# Side-chain changes in a nanobody against a DUF4279 protein

The binder covers a strand, a neighbouring helix and nearby loops of the target, a DUF4279 domain-containing protein from Betaproteobacteria. All structures and outcomes here are computed predictions, with none measured in an assay.

Target: MSYIYSVRILIKHPFLRVEEITENMGVEPNFSWNFNDEGKIETMWSLVTWTERERFFFREIGMVVNWLEERSTFIKEINARGGSLMLIVQLSGEENIGDELSSKTMIRVAELGASIGVEVFPNLQRHD

Starting nanobody: EVQLVESGGGLVQAGGSLRLSCVASGIKSKIPFMAWYRQPPGNERDWVATILDEDTDYADSVKGRFTVSRDNAKNTLYLQMNSLEPEDTATYYCWDYFRRIWGQGTLVTVSS

The two are predicted to dock like this:
């Protein structure tokens, strides 16, 4: 049985613009807005990866962390200037699942100045 | 329009080797985060290997036998398959994690 999960890279920043974040990340976001857009008090930059693997939903975190470490100077600058980066595991499905996030990976995430979140979407249909 | 096109499948005897290609068309930029999946006849699609920039990961069933790589100048993802077994028989697909698109697949048949 397949489970759908995704890893969302979420950057928020009081004044960096989407264009600057995109240039430093080297990839276009799925969803974004700039600070001072109508109703927005901060820039939001969001990139989602999609996977159709069984239950090992933290496995992608290690690879994404490796990718982020190539950008560590920029990510530390984000944090130093009042922004944040969160890695969010997005889970959906109907069965009991679990996975382990290793202490080594947690240390690497902390060294980047990032955090890990979990979002659960009960009763969601698979995306294809 | 962005499309992924797999090629290189065919009939091969057990113990043999094949190299699959996945060419990305309709874009000029590299695709940093990709995977190979396979679907055995009558079964669900299974993950085979992932590449993100230079980092790679493999399903336990193929470790040591399969190698994923890419040529960024050609926007091409490769899967080198060695020591093939009948259980490797499947349609092989490439996957773009960011664009959420599949290729059309290429059939690999491993005879005993």
């Amino acid at each position: 049985m397949s489970y759908i999960y995704s890893v969302r890279i979420l950057i928020k920043h009081p004044f960096l613009r989407v264009e600057e974040i995109t240039e430093n990340m080297g990839v276009e976001p799925n969803f974004s807005w700039n600070f001072n857009d109508e109703g927005k008090i901060e820039t939001m930059w969001s990139l989602v990866t999609w996977t159709e693997r069984e239950r090992f939903f933290f496995r992608e975190i290690g690879m994404v962390v490796n990718w982020l470490e190539e950008r560590s100077t920029f990510i530390k600058e984000i944090n130093a200037r009042g922004g944040s980066l969160m890695l969010i595991v997005q889970l959906s499905g109907e069965e009991n699942i679990g996975d382990e996030l290793s202490s080594k990976t947690m240390i690497r995430v902390a060294e980047l100045g990032a955090s890990i979140g979990v979002e659960v979407f009960p009763n969601l249909q698979r995306h294809d | 329009e962005v499309q992924l096109v797999e090629s290189g499948g065919g009939l091969v005897q057990a113990g043999g080797s094949l190299r699959l290609s996945c060419v990305a068309s309709g874009i000029k930029s590299k695709i940093p985060f990709m995977a190979w999946y396979r679907q055995p006849p009558g079964n669900e699609r299974d993950w085979v290997a992932t590449i993100l920039d230079e980092d790679t990961d493999y399903a336990d069933s193929v470790k040591g036998r399969f190698t994923v790589s890419r040529d960024n100048a050609k926007n091409t993802l490769y899967l080198q398959m060695n020591s093939l077994e009948p259980e490797d028989t499947a349609t092989y697909y490439c996957w773009d994690y960011f664009r959420r698109i599949w290729g059309q697949g290429t059939l690999v048949t491993v005879s005993s």

Numbering is sequential along each chain, not by an antibody scheme. Initially, CDR3 lies along the target's L47–T51 strand, while CDR2 meets helix residues R59, M63, N66 and W67. Each mutant is built on and compared with the current lead, at first the starting nanobody.

## 1. L52F+Y97R

L52F+Y97R loses on predicted affinity. In the lead, CDR2's L52 rests against the target's M63 and W67, and CDR3's Y97 against T49, W50 and T51. The mutant cannot be placed reliably, and either change could be responsible.

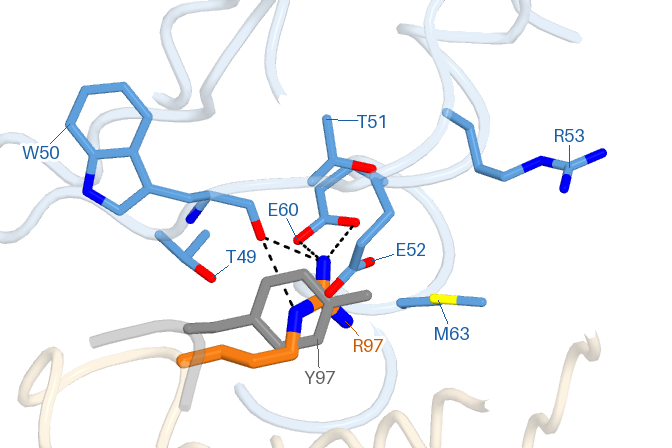
Y97R near target T49–R53, E60 and M63, with the old side chain gray, the new one orange and target residues blue. Only one of the repeated predictions is pictured each time, with dashes for its possible hydrogen bonds; a bond that most other predictions lack is treated as absent in the text.

## 2. W95R

The predicted affinity of W95R comes out far ahead. This CDR3 position keeps its hydrogen bond to the target's W50 backbone and trades ring contact with W50 for a salt bridge to E52, which binder R100 also reaches. Charge pairing probably explains the gain, and W95R joins the lead.

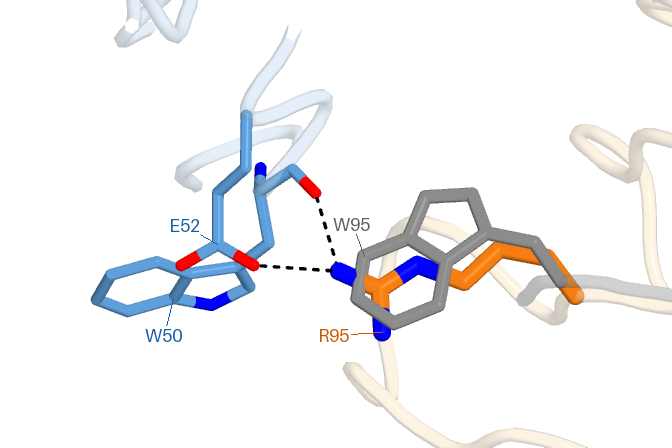
W95R beside target W50 and E52.

## 3. T50K

Our model suggests that T50K hinders recognition. The CDR2 lysine still touches target M63 and adds a salt bridge to E60, but binder R100 loses its bridge to E52. An added charge pair need not bring a net gain.

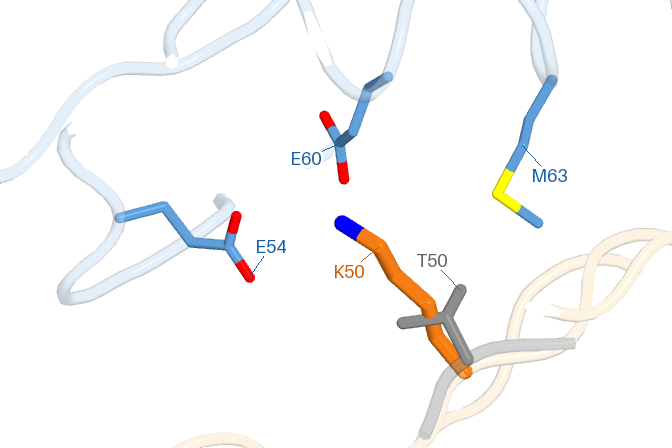
T50K beside target E54, E60 and M63.

## 4. R95N

R95N loses heavily on predicted affinity, and its placement is uncertain. Short, neutral asparagine cannot reproduce arginine's salt bridge to target E52, which suggests that reach and charge matter here.

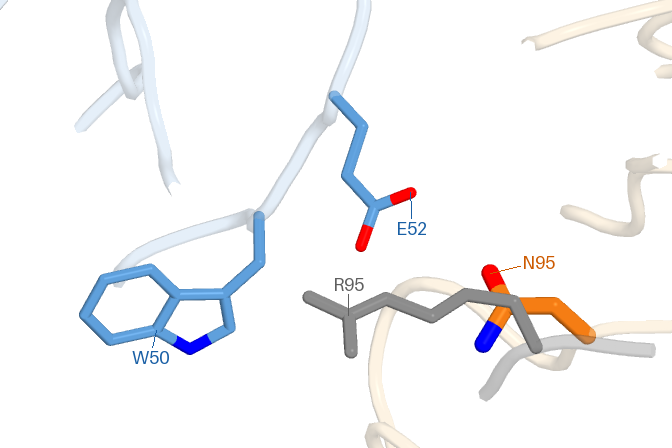
R95N beside target W50 and E52.

## 5. D55N+Y97E

The computed affinity of D55N+Y97E comes out behind. In CDR2, N55 keeps the hydrogen bond to target N66 but leaves M63. Where Y97 lay against target T51, E97 only grazes the strand. Binder R95 and R100 both lose their bridges to E52, possibly because the new acid competes for them, although neither change is tested alone.

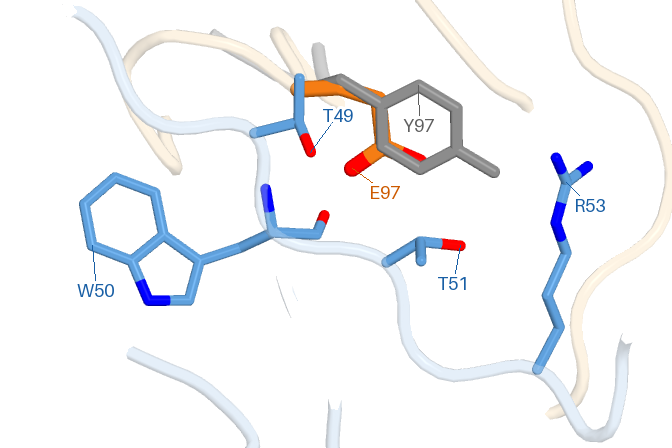
Y97E beside target T49, W50, T51 and R53.

## 6. F33N+R95W

Our model suggests that F33N+R95W severely hinders recognition, and it finds no dependable arrangement for the complex. The mutant removes the CDR1 ring that touches target T49 and E60, along with the arginine that pairs with E52. Reversing the earlier W95R gain plausibly contributes.

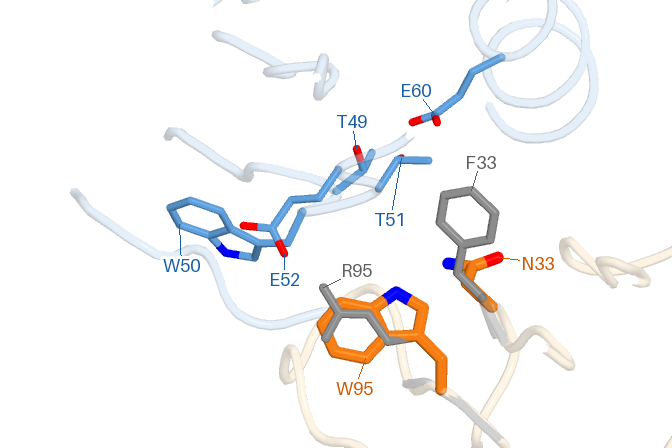
F33N+R95W, laid onto the earlier design's pose, near target T49–E52 and E60.

## 7. Y97K+F98I

Y97K+F98I wins on predicted affinity. Where tyrosine simply touched target T51, K97 hydrogen-bonds to T51 and the W50 backbone and forms a salt bridge with E60, linking strand and helix. I98 keeps only L47 from the phenylalanine's contacts with V27, L47, T49 and W67, but binder P32 picks up V27 and F33 picks up L47 and W67. The new polar network is a likely contributor, and both changes are carried forward.

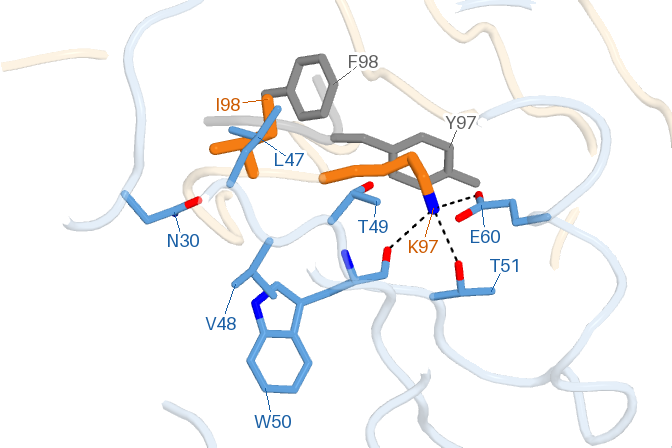
Y97K+F98I near target N30, L47–T51 and E60.

## 8. K97G

The predicted affinity of K97G comes out far behind, with no trustworthy pose. Glycine has no side chain to reach target T51 or E60, and its flexibility may also loosen the backbone pairing with W50.

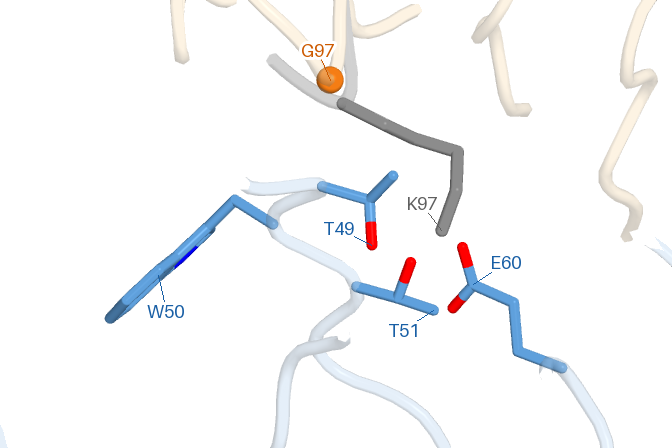
K97G beside target T49–T51 and E60.

## 9. T50I+D53T

Our model suggests that T50I+D53T greatly hinders recognition. I50 keeps target M63 and adds R53, while T53 in CDR2 retains W67 but gives up the aspartate's salt bridge to R71. The binder's Y37 and E44 lose contact with target R53, and its Y58 loses a backbone hydrogen bond to R59. The larger isoleucine may displace these neighbours, but its effect is not isolated.

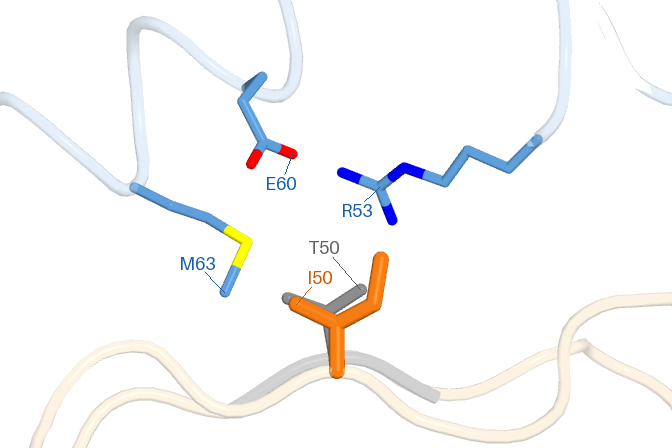
T50I beside target R53, E60 and M63.

## 10. T56P+K97A

T56P+K97A loses by a wide margin on predicted affinity and yields no reliable complex. T56 in CDR2 only brushes target M63, though proline could distort that loop. Alanine, like glycine before it, removes the lysine's side-chain links to T51 and E60.

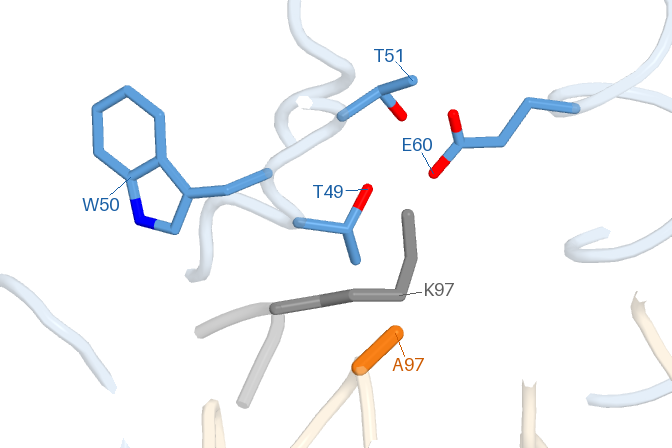
K97A beside target T49–T51 and E60.

## 11. P32L+D53E

The modelled affinity of P32L+D53E comes out ahead. In CDR1, L32 touches target V27 as proline did, and E53 keeps the aspartate's W67 contact and R71 salt bridge. The partners are unchanged, so the contacts do not explain the gain. Both changes enter the lead.

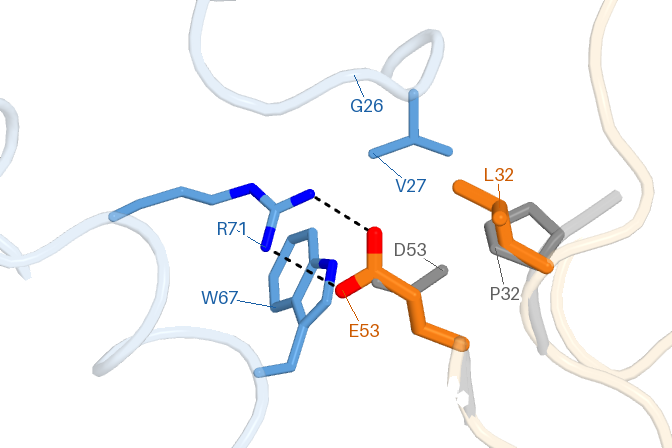
P32L+D53E near target G26, V27, W67 and R71.

## 12. I31L+T50K

Our model suggests that I31L+T50K hinders recognition. CDR1 position 31 has no consistent target contact with either residue. K50 pairs with target E60 but also approaches the positive R59. Binder F33 shifts from W67 to E60 and M63, and I98 loses a backbone hydrogen bond to target N30.

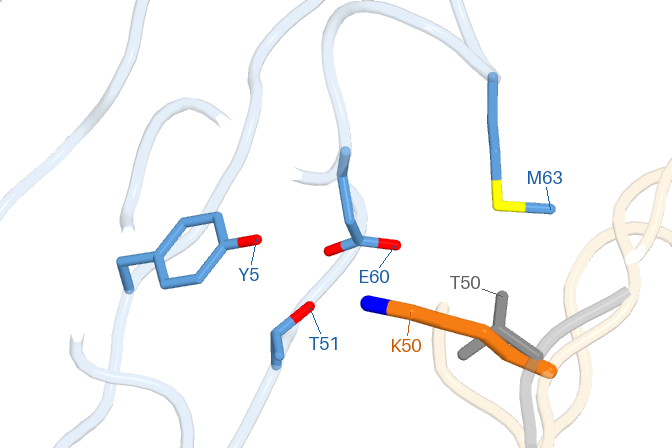
T50K beside target Y5, T51, E60 and M63.

## 13. L52K+D55E

L52K+D55E loses badly on predicted affinity, and its position on the target is unresolved. Lysine brings a charge to where L52 nestles among target E60, M63 and V64, a largely nonpolar site. Glutamate lengthens the side chain that hydrogen-bonds to N66. Either could spoil the fit to the helix.

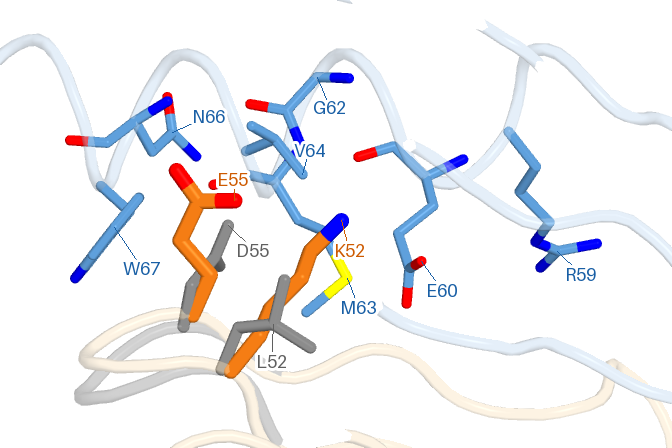
L52K+D55E, laid onto the earlier design's pose, near target R59, E60, G62–V64, N66 and W67.

## 14. T50K

The predicted affinity of T50K, now made alone on the current lead, comes out behind. Lysine keeps target M63 but sits near R59 without bridging to E60, and binder F33 again leaves W67. With or without the bridge, lysine fares worse than threonine, suggesting that a long, charged side chain disturbs its neighbours here.

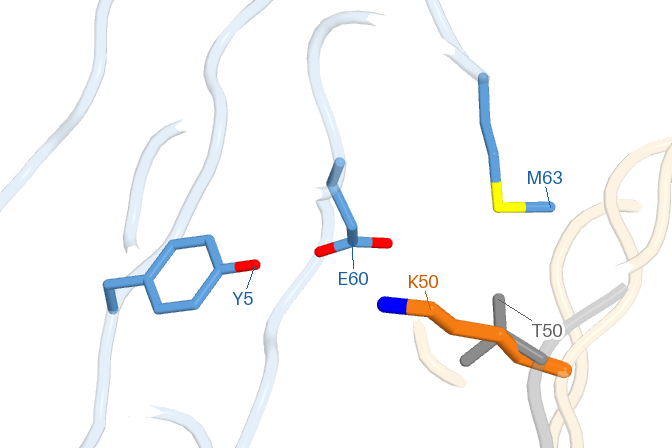
T50K beside target Y5, E60 and M63.

## 15. F33L

Our model suggests that F33L hinders recognition. Phenylalanine spans target L47, T49 and W67, whereas leucine reaches only T49. Binder K97 also loses a hydrogen bond to the W50 backbone. The broad ring appears to fill the space between strand and helix better.

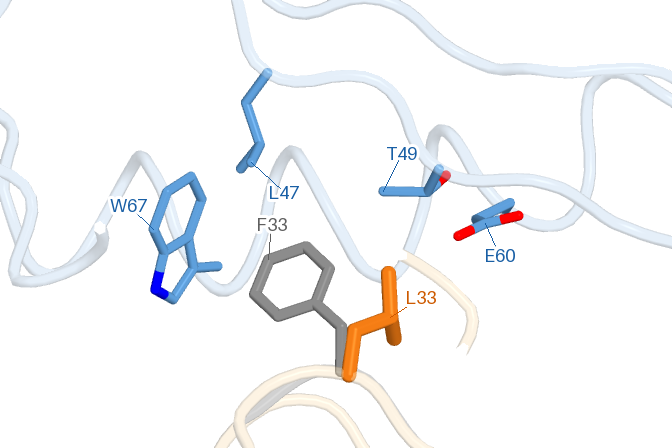
F33L beside target L47, T49, E60 and W67.

## 16. D57V

D57V loses heavily on predicted affinity. The CDR2 aspartate forms a salt bridge with target R59 and touches M63. With valine, the binder adopts a different pose in which this residue meets target F56, suggesting that the charge pair helps set the orientation.

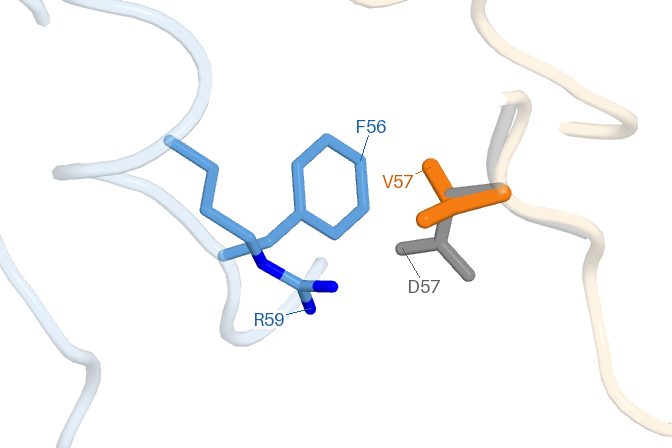
D57V near target F56 and R59, with the old binder laid onto the new pose.

## 17. L32R

The computed affinity of L32R comes out behind. Arginine keeps the contact with target V27 and adds a hydrogen bond to the G26 backbone, but lies close to R71. Repulsion between the positive charges may outweigh the new bond.

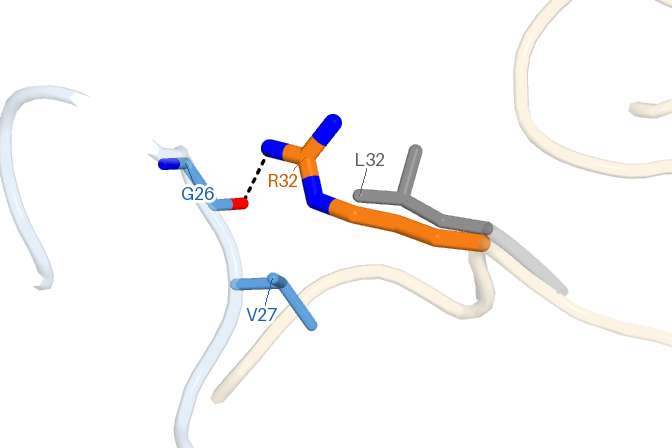
L32R beside target G26 and V27.

## 18. E53S

Our model suggests that E53S has little effect on recognition, and the lead is unchanged. Serine still touches target W67 and replaces the R71 salt bridge with a hydrogen bond to E70. The bridge therefore seems dispensable.

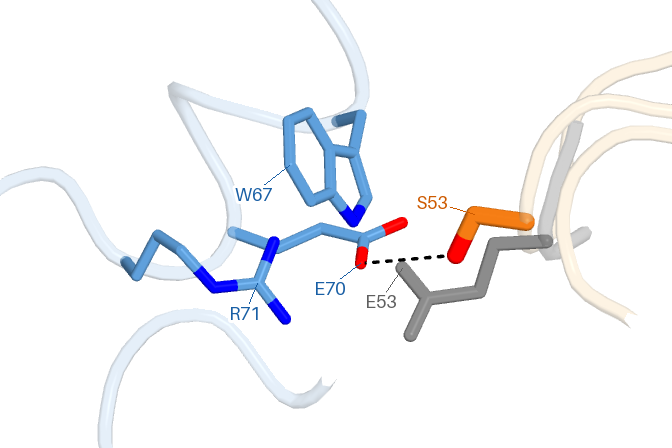
E53S beside target W67, E70 and R71.

## The final design and what the target favors

The best design is mutant 11, carrying P32L+D53E+W95R+Y97K+F98I. Its interface is confidently modelled, and its predicted affinity is far ahead of the start.

Final nanobody: EVQLVESGGGLVQAGGSLRLSCVASGIKSKILFMAWYRQPPGNERDWVATILEEDTDYADSVKGRFTVSRDNAKNTLYLQMNSLEPEDTATYYCRDKIRRIWGQGTLVTVSS

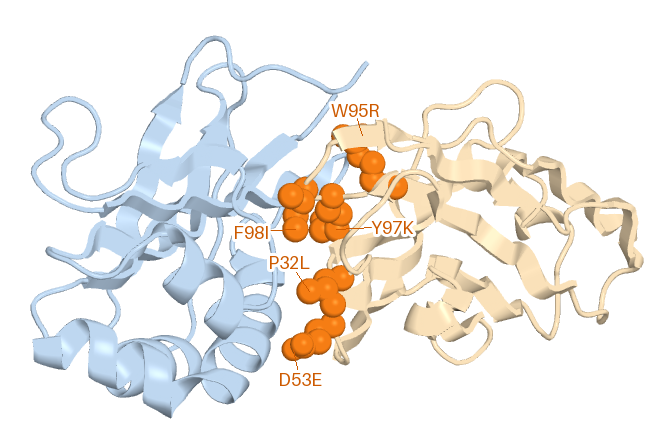
The final complex, with the target pale blue, the binder pale orange and side chains that differ from the start as orange spheres.

The predictions favor long, positive CDR3 side chains aimed at the target's acids: R95 for E52, and K97 for E60 and the W50–T51 strand. Charge alone may not suffice, since arginine at 97 fares worse in its one pairing, with L52F on the starting design. In CDR2, they favor an acid at 57 facing target R59.

Nonpolar contacts complete the modelled interface. Binder position 33 prefers an aromatic ring between target L47, T49 and W67. Leucines at 32 and 52 cover V27 and the M63–V64 patch, and I98 meets L47, though none of these is shown to be the best choice on its own. Position 50 does best with the small threonine, while 53 accepts glutamate or serine.

The predictions argue against shortening the side chains at 95 and 97, replacing the acid at 57 with valine, shrinking the ring at 33, or adding positive charge at 32 or 50, near the target's own arginines.